# Tuning an antibody against a GIY-YIG nuclease family protein

The target was a GIY-YIG nuclease family protein from Brumimicrobium aurantiacum. Its binding site combined strand residues, nearby helices and a C-terminal tail.

Target sequence: MRINRVYFVYILTNPSKTTLYVGYTSDLLKRVHQHKTGYYESFSKRYNITKLVYYETFNDAKLAFSRERQIKKYRRSKKEALIEIDNPKWEEIIAPISN

Starting antibody Fv: VH: EVKLVESGGGLVKPGGSLKLSCAASGFDLEFYGMSWVRQTADKRLEWVASIDRHNFKNYSGSVKGRFTISRDIARNILYLQMSSLRSEDTAMYYCARGGGLLNYFDHWGQGTLVTVSS VL: DVVVTQTPLSLPVSLGDQASISCRSSEVLSPYNEFNYREWYLQKPGQSPKLLIYKVSNRAPGVPDRFSGSGSGTDFTLKISRVEAEDLGVYYCFDRYLFQFKFGGGTKLEIK

A model of the two together, with the target as the first chain:
């Protein structure tokens, strides 16, 4: 199957929603898996920042990178508002498959 | 109440063009992913195209290069511009809401029929 | 390309029977598949499709508990514990990926 190059800006959180992690990747499914397996084996469970709650999709790496930097600068309340527009219950999102 | 109403279907000769519309009410297209899904006479369903709330567009291989999905946020209308139509494009075309990031087709319109025949 | 195979194509039943519909994908769709992306849709006669099950086993709002979904890997099943007249129609399974969205061929649930 042919897939155009795709880039993601995403937000992870821990179960208690106390920490938000903003990242950028070309393979969101793999990246979320890395957070879940690497953090579980390498860190205490209190750093369990593995729950995908938001992402945006781009065909252009420069746009994705710029958006990631923009979102990282948002105050917590603005990041929460961004998430809650289409995920008001903060449900874990199934990462899309790219490639 | 979420409502989707498709229009613009009809009879078109092969090689022709047609533009479908989907009027949405009860929600703002600005905040949701939207898709076109078609159903052929044998009742098989085929995803055609999607657009997310950030305007990222994606197409099935069977229509890529021939169809363009777009939307008018101010009018709350989703479009499908079809060109170079083929007989195998004959189907009932549904507009469906993809539920944002949860991406389930949680609401469907009633469909508009496109017939491609000489 | 992923092929989604749905069986049976036709499922005649008597009211009150249990019904079972299978869906199989031609390949494992994610090497990191901690989440299953399987959905089921029902199209009743004269209507548009409606979401029935998402994430393998979660019922959409308003869907009765006689519907249950299960499975893992490439094999997934929808069961109806006691078929009622309102359950008749065509059932579709659905594989959802960012760029590969595939429906099964459909299963027509009908009265014997």
């Amino acid at each position: 199957m042919r897939i155009n190059r795709v880039y993601f800006v995403y937000i992870l959180t821990n179960p208690s929603k106390t920490t938000l992690y903003v990242g950028y990747t070309s393979d969101l499914l793999k990246r979320v898996h890395q957070h879940k397996t690497g953090y579980y084996e390498s860190f205490s469970k209190r750093y369990n920042i593995t729950k995908l709650v938001y992402y945006e999709t781009f065909n252009d790496a420069k746009l994705a990178f710029s958006r990631e930097r923009q979102i990282k600068k948002y105050r917590r309340s603005k990041k929460e508002a961004l998430i809650e527009i289409d995920n008001p219950k903060w449900e874990e999102i199934i990462a899309p498959i790219s490639n | 109440e979420v409502k989707l109403v498709e229009s613009g279907g009809g009879l078109v000769k092969p090689g022709g063009s047609l533009k479908l519309s989907c009027a949405a009410s009860g929600f703002d297209l600005e905040f949701y992913g939207m898709s076109w899904v078609r159903q052929t006479a044998d009742k098989r369903l085929e995803w055609v195209a999607s657009i997310d709330r950030h305007n990222f567009k994606n197409y099935s291989g069977s229509v890529k290069g021939r169809f363009t999905i777009s939307r008018d946020i101010a009018r709350n209308i989703l479009y499908l511009q079809m060109s170079s139509l083929r007989s195998e494009d004959t189907a009932m075309y549904y507009c469906a809401r993809g539920g944002g990031l949860l991406n389930y087709f949680d609401h469907w319109g009633q469909g508009t029929l496109v017939t491609v025949s000489s | 390309d992923v092929v989604v195979t749905q069986t049976p194509l036709s499922l005649p039943v008597s009211l009150g029977d249990q019904a079972s519909i299978s869906c199989r994908s031609s390949e494992v769709l994610s090497p990191y598949n901690e989440f299953n992306y399987r959905e089921w849709y029902l199209q009743k006669p004269g209507q548009s499709p409606k979401l029935l099950i998402y994430k393998v086993s979660n019922r959409a709002p308003g869907v009765p508990d006689r519907f249950s979904g299960s499975g893992s890997g490439t094999d997934f099943t929808l069961k109806i514990s006691r078929v009622e007249a309102e359950d008749l129609g065509v059932y579709y399974c659905f594989d959802r990926y960012l760029f590969q969205f595939k429906f099964g061929g459909g299963t027509k649930l009908e009265i014997k």

All structures and binding outcomes here were computed, not measured. Numbering runs sequentially along each chain, and antibody residues are marked heavy or light. At each step, a script mutated the best design so far, called the incumbent.

At the start, heavy L101 lay against target Y54, Y55, D86 and I93, and heavy F56 covered target V6, T57, F58 and N59. The light chain met the tail and the helix bearing target L29, K30 and H33.

## CDR-H3, CDR-L3 and the target's tail

In step 1, given heavy L101Y/Y104L and light F99L, predicted binding rose. Heavy Y101 kept most of the leucine's contacts and added a hydrogen bond to the backbone of target Y55. Heavy 104 had no lasting contact as either residue, and light 99 stayed against target V6. The tyrosine, offering both a ring and a hydroxyl, plausibly outweighed hydrogen bonds lost by heavy R53 and light K55, though it was not tested alone. This variant became the incumbent.

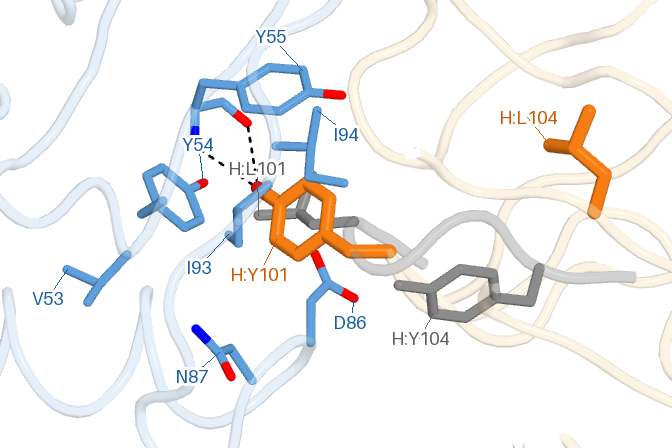
Heavy L101Y/Y104L with target Y55, D86 and I93, showing old side chains in gray, new ones in orange and target residues in blue. Dashes in these pictures mark polar contacts in a single prediction; a bond that most other predictions lack is treated as absent in the text.

The light L98K/L99F variant of step 2 was expected to bind more tightly than the incumbent. Light L98 had rested on target I97 and S98, whereas the lysine made a backbone-to-backbone hydrogen bond with target I97 and also bonded to the backbone of target N99. The restored light F99 spread beyond target V6 to F8, T57, P96 and S98. Together, they appeared to fasten the tail beside the strands, and both were carried forward.

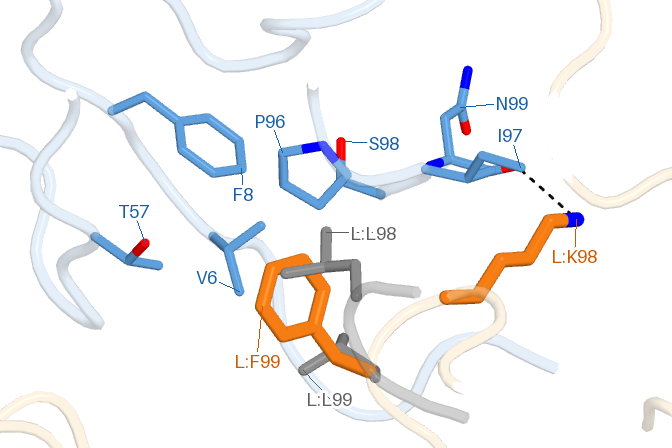
Light L98K/L99F among target V6, F8, T57 and P96 through N99.

Carrying heavy H54K/Y101F and light K98L in step 3, the antibody was predicted to attach much less firmly. Heavy K54 lost the histidine's hydrogen bond to target Y54 and put a positive charge near target R67. Light L98 gave up the hydrogen bonds to the tail. Heavy F101 still packed into its site, so repulsion and a looser tail seemed the likelier causes. The incumbent stayed.

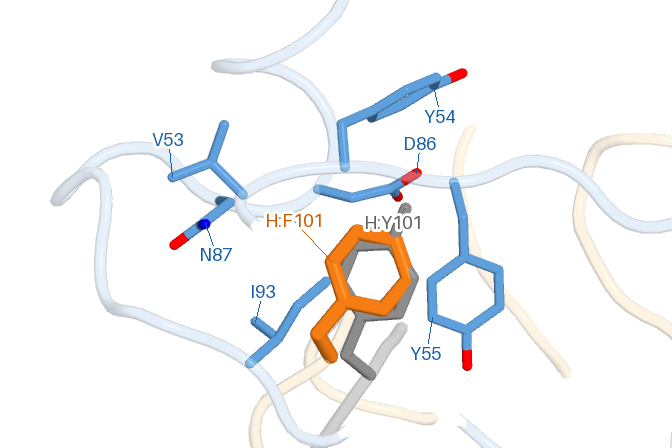
Heavy Y101F beside target Y54, Y55, D86 and I93.

## CDR-L1 and the patch around target Y55

For light Y32I/Y97H in step 4, the prediction was impaired binding. Light Y32 had touched target L29 and H33, while isoleucine touched K30 and H33. Light 97 remained on target I97, but neighboring light K98 stopped packing there. The smaller replacements may have covered these surfaces less well, and neither was kept.

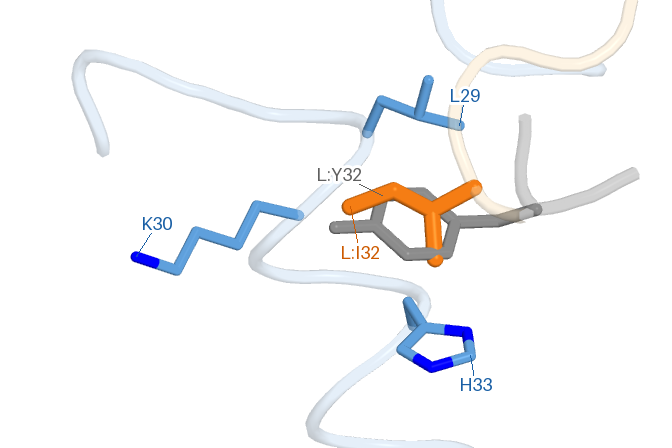
Light Y32I next to target L29, K30 and H33.

Step 5 modified the antibody through heavy H54N/Y101L and light K98L, and its computed affinity fell sharply. Heavy N54 lacked the hydrogen bond to target Y54, and light L98 touched the tail without hydrogen bonding to it. Heavy L101 recovered its original contacts, but the whole antibody shifted. New contacts with target I85 and E91 apparently could not make up for the missing bonds.

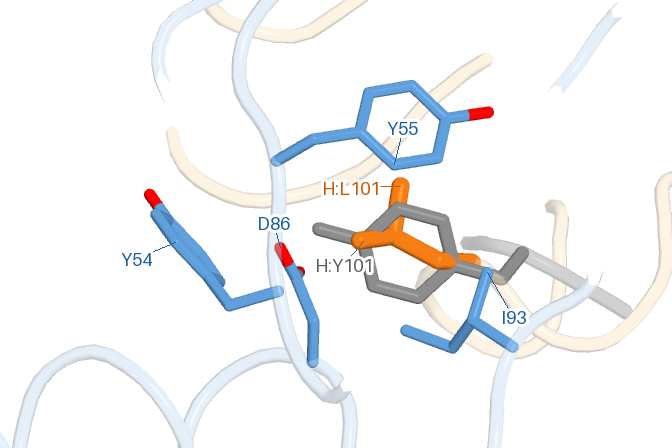
Heavy Y101L against target Y54, Y55, D86 and I93.

With heavy Y101R and light N33L in step 6, modelled binding dropped. The arginine preserved packing on target Y55 and I93, bonded to the Y55 backbone and formed a salt bridge with target D86. Light 33 went from grazing target I94 to resting on L29. These contacts looked favorable and did not explain the loss, although partly burying a charge can cost more than a salt bridge repays.

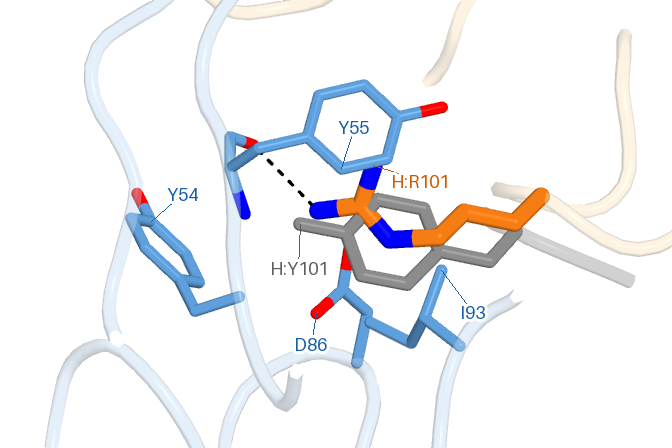
Heavy Y101R near target Y55, D86 and I93.

The light Y32F/N36Q/Y37R variant of step 7 was expected to bind far less tightly, and it could not be placed reliably on the target. In the incumbent, light Y37 had packed against target I94 and bonded to its backbone, light N36 had brushed the same residue, and light Y32 had met the helix. Arginine may have been a poor partner for the nonpolar isoleucine, but the mutations could not be separated.

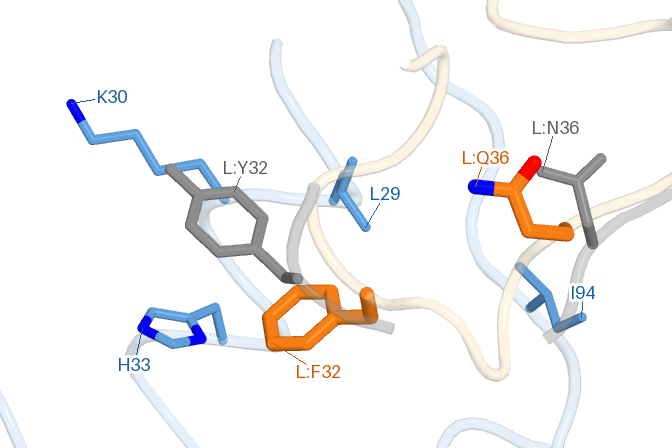
Light Y32F/N36Q, overlaid on the incumbent's pose, with target L29, K30, H33 and I94.

Bearing heavy F31Y and light Y32V/F99G in step 8, the antibody was predicted to hold on far more weakly. No trustworthy pose emerged. Heavy F31 had no stable contact to lose, but glycine removed the light F99 ring that had spanned strands and tail, and valine shortened the side chain facing target L29 and H33. Lost packing was a reasonable explanation.

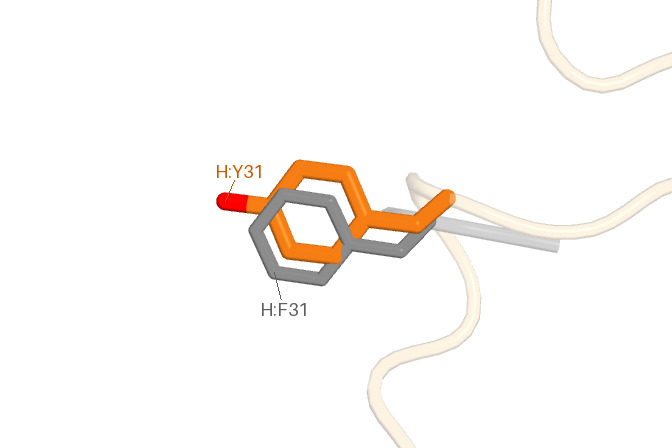
Heavy F31Y, overlaid on the incumbent's pose, with no target residue near enough to draw.

## CDR-H2 along the target's strands

Step 9 tried heavy R53I/Y101F and light K98L, and the predicted outcome was a large loss of affinity. The new contacts were uncertain because the pose was. Chemically, isoleucine could not replace the salt bridge from heavy R53 to target D86, phenylalanine lacked the hydroxyl of heavy Y101, and leucine displaced the lysine that had hydrogen bonded to the tail. Any of these could have contributed.

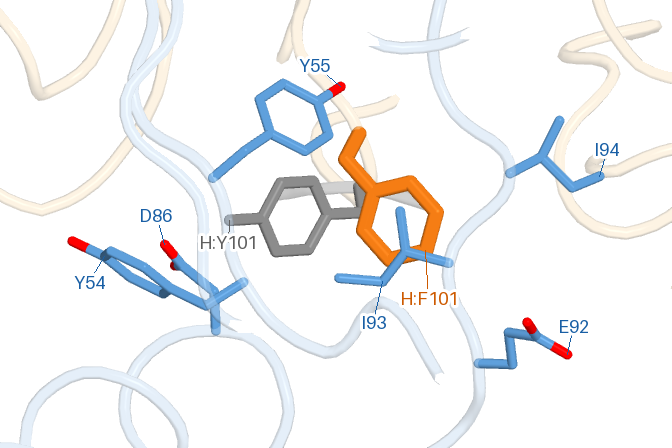
Heavy Y101F, superimposed on the incumbent's pose, near target Y54, Y55, D86 and I93.

Step 10 introduced heavy F31Y/F56K/Y101F, and computed affinity fell steeply. The antibody adopted a different pose, in which heavy K56 had no lasting contact and heavy F101 sat on target F58, away from Y55 and I93. Heavy 31, previously idle, now engaged target V6, F8, T57 and the tail. Replacing the heavy F56 ring with a charge may have undone the original arrangement, and the many new contacts did not compensate.

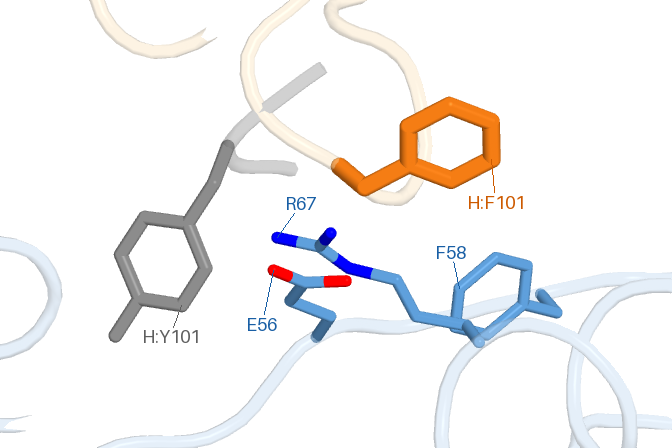
Heavy Y101F with target E56, F58 and R67, the incumbent laid onto the variant's pose.

Given heavy H54N and light N33Y/K98L in step 11, predicted binding dropped a long way, leaving no dependable pose. Light N33 had only skimmed target I94, whereas heavy H54 and light K98 had supplied hydrogen bonds to target Y54 and the tail. The same pair had been replaced in steps 3 and 5, suggesting that at least one of them mattered.

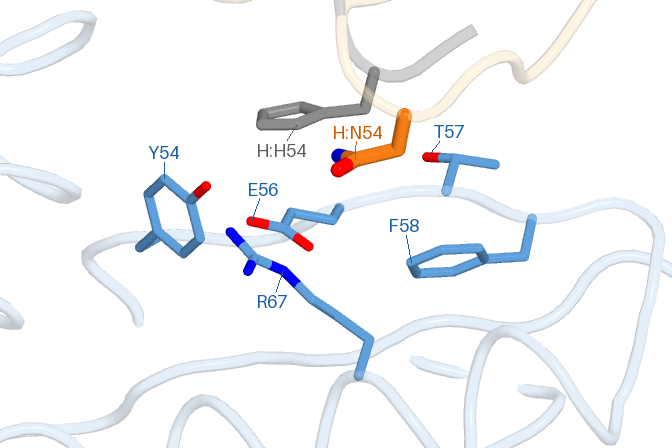
Heavy H54N beside target Y54, E56 and R67.

The heavy R53L/F56I variant of step 12 was expected to bind less tightly than the incumbent, still the design from step 2. In a changed pose, heavy L53 lay against target Y55 and made a backbone hydrogen bond there, with the salt bridge to target D86 gone. Heavy I56 held none of the ring's contacts. Hydrophobic character alone seemed insufficient for this pair of positions.

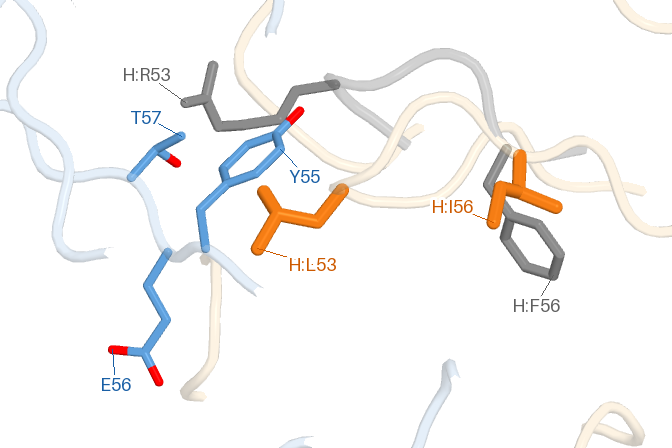
Heavy R53L/F56I with target Y55, E56 and T57, the incumbent laid onto the variant's pose.

## Around target D86, F58 and I97

Carrying heavy L102F and light F35Y in step 13, the antibody was predicted to attach more firmly. Heavy L102 had made no consistent contact, and the larger phenylalanine just reached target D86, N87 and E91. Light 35 moved from target I94 to I97. These modest changes may have improved the fit, though they did not clearly account for the gain. Both mutations entered the incumbent.

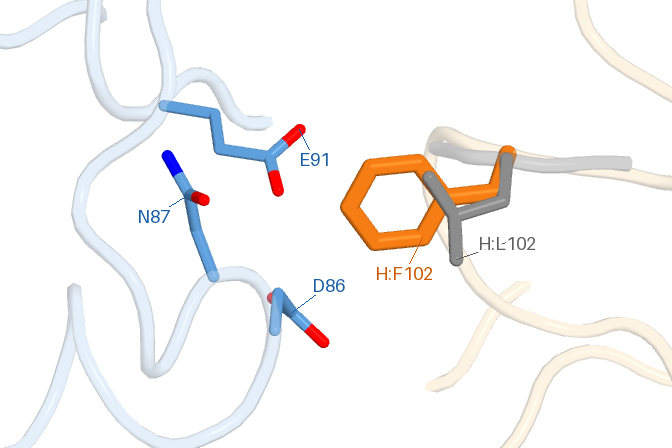
Heavy L102F near target D86, N87 and E91.

For heavy F56L and light Y32M in step 14, the calculation gave severely impaired binding and no reliable placement. Heavy F56 had covered target V6 and T57 through N59, while light Y32 had lain across target L29, K30 and H33. Both replacements were hydrophobic but lacked a flat ring, hinting that shape mattered at one or both sites.

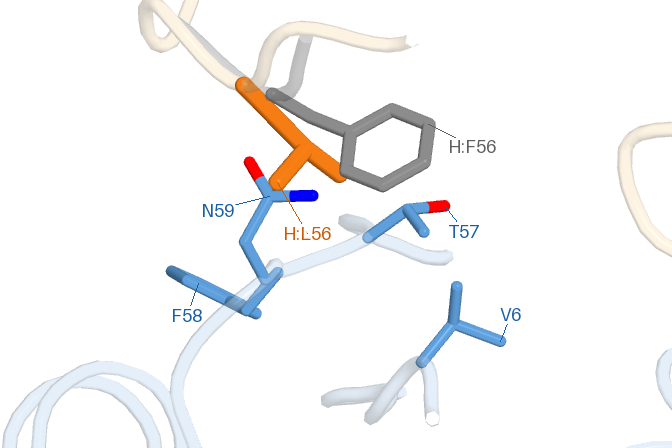
Heavy F56L, overlaid on the incumbent's pose, with target V6, T57, F58 and N59.

Step 15 paired heavy D52S with light K98E, and a large loss of affinity was predicted. The antibody's position was left unresolved. Heavy D52 had scarcely reached target T57, so suspicion fell more on the charge reversal at light 98. Glutamate cannot donate a side-chain hydrogen bond as lysine can, and it may have been repelled by the chain's end at target N99.

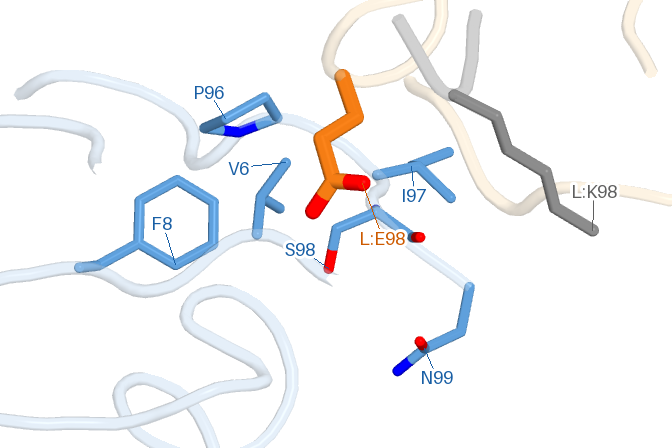
Light K98E, superimposed on the incumbent's pose, beside target P96 through N99.

Step 16 brought in heavy R53H/Y101T, and modelled affinity fell greatly. Heavy H53 only grazed target Y54 and D86, giving up the salt bridge and the packing on I85. Heavy T101 still touched target Y55 and I93 and hydrogen bonded to D86, but lost the tyrosine's contact with Y54 and its bond to the Y55 backbone. The shorter side chains probably lacked the reach this patch favored.

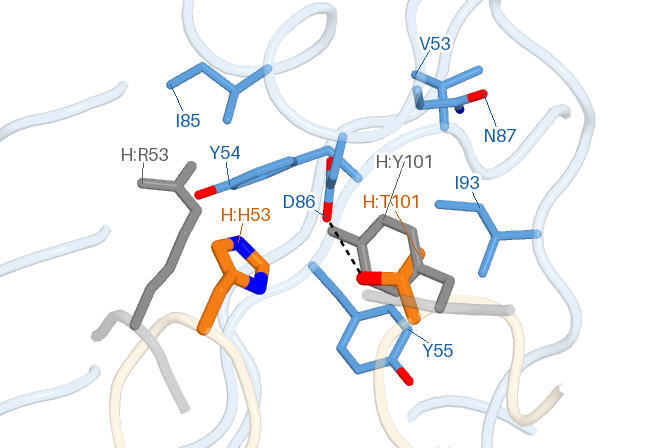
Heavy R53H/Y101T among target Y54, Y55, I85, D86 and I93.

With heavy R53V and light N33R/Y37I in step 17, predicted binding dropped sharply, and no convincing pose was found. Valine could not form the salt bridge to target D86, and isoleucine had no hydroxyl to offer the backbone of target I94. Light N33 had been only marginally in touch with target L29, so the arginine's role was unclear. The incumbent was retained.

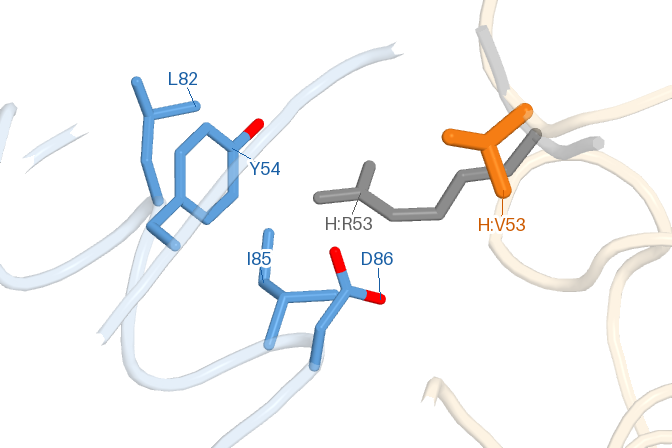
Heavy R53V, overlaid on the incumbent's pose, with target Y54, L82, I85 and D86.

## The whole interface

The best design came from step 13 and was predicted to bind far better than the start, in a confidently modelled pose. It carried heavy L101Y/L102F/Y104L and light F35Y/L98K, with light 99 back at its original phenylalanine.

Final sequence: VH: EVKLVESGGGLVKPGGSLKLSCAASGFDLEFYGMSWVRQTADKRLEWVASIDRHNFKNYSGSVKGRFTISRDIARNILYLQMSSLRSEDTAMYYCARGGGYFNLFDHWGQGTLVTVSS VL: DVVVTQTPLSLPVSLGDQASISCRSSEVLSPYNEYNYREWYLQKPGQSPKLLIYKVSNRAPGVPDRFSGSGSGTDFTLKISRVEAEDLGVYYCFDRYKFQFKFGGGTKLEIK

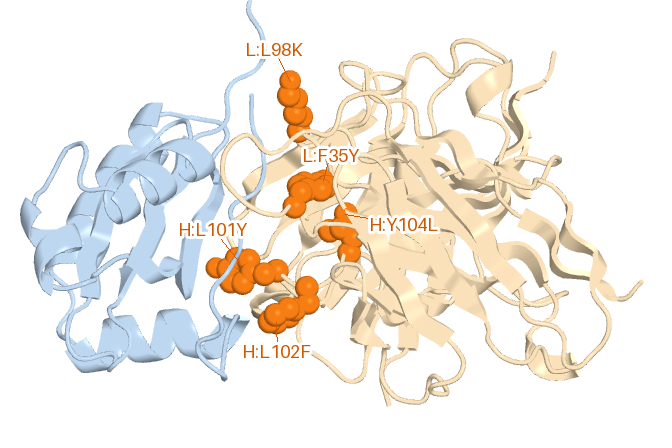
The final complex, with the target in pale blue, the antibody in pale orange and side chains that differ from the start as orange spheres.

The predictions favored aromatic rings across the site: heavy F56 over target V6 and T57 through N59, light F99 between strands and tail, and light Y32 on the helix at target H33. Tyrosine suited places where packing could be paired with a hydrogen bond to the target's backbone, as with heavy Y101 at target Y55 and light Y37 at target I94. The preferred polar partners were heavy R53 for target D86, heavy H54 for target Y54, and light K98 for the end of the tail. Heavy F102 and light Y35 helped as a pair.

Because mutations always came in groups, each preference remains an inference. Taken together, the predictions argued against trading those rings for smaller or charged side chains, shortening heavy R53, placing a positive charge near target R67, or putting leucine or glutamate at light 98.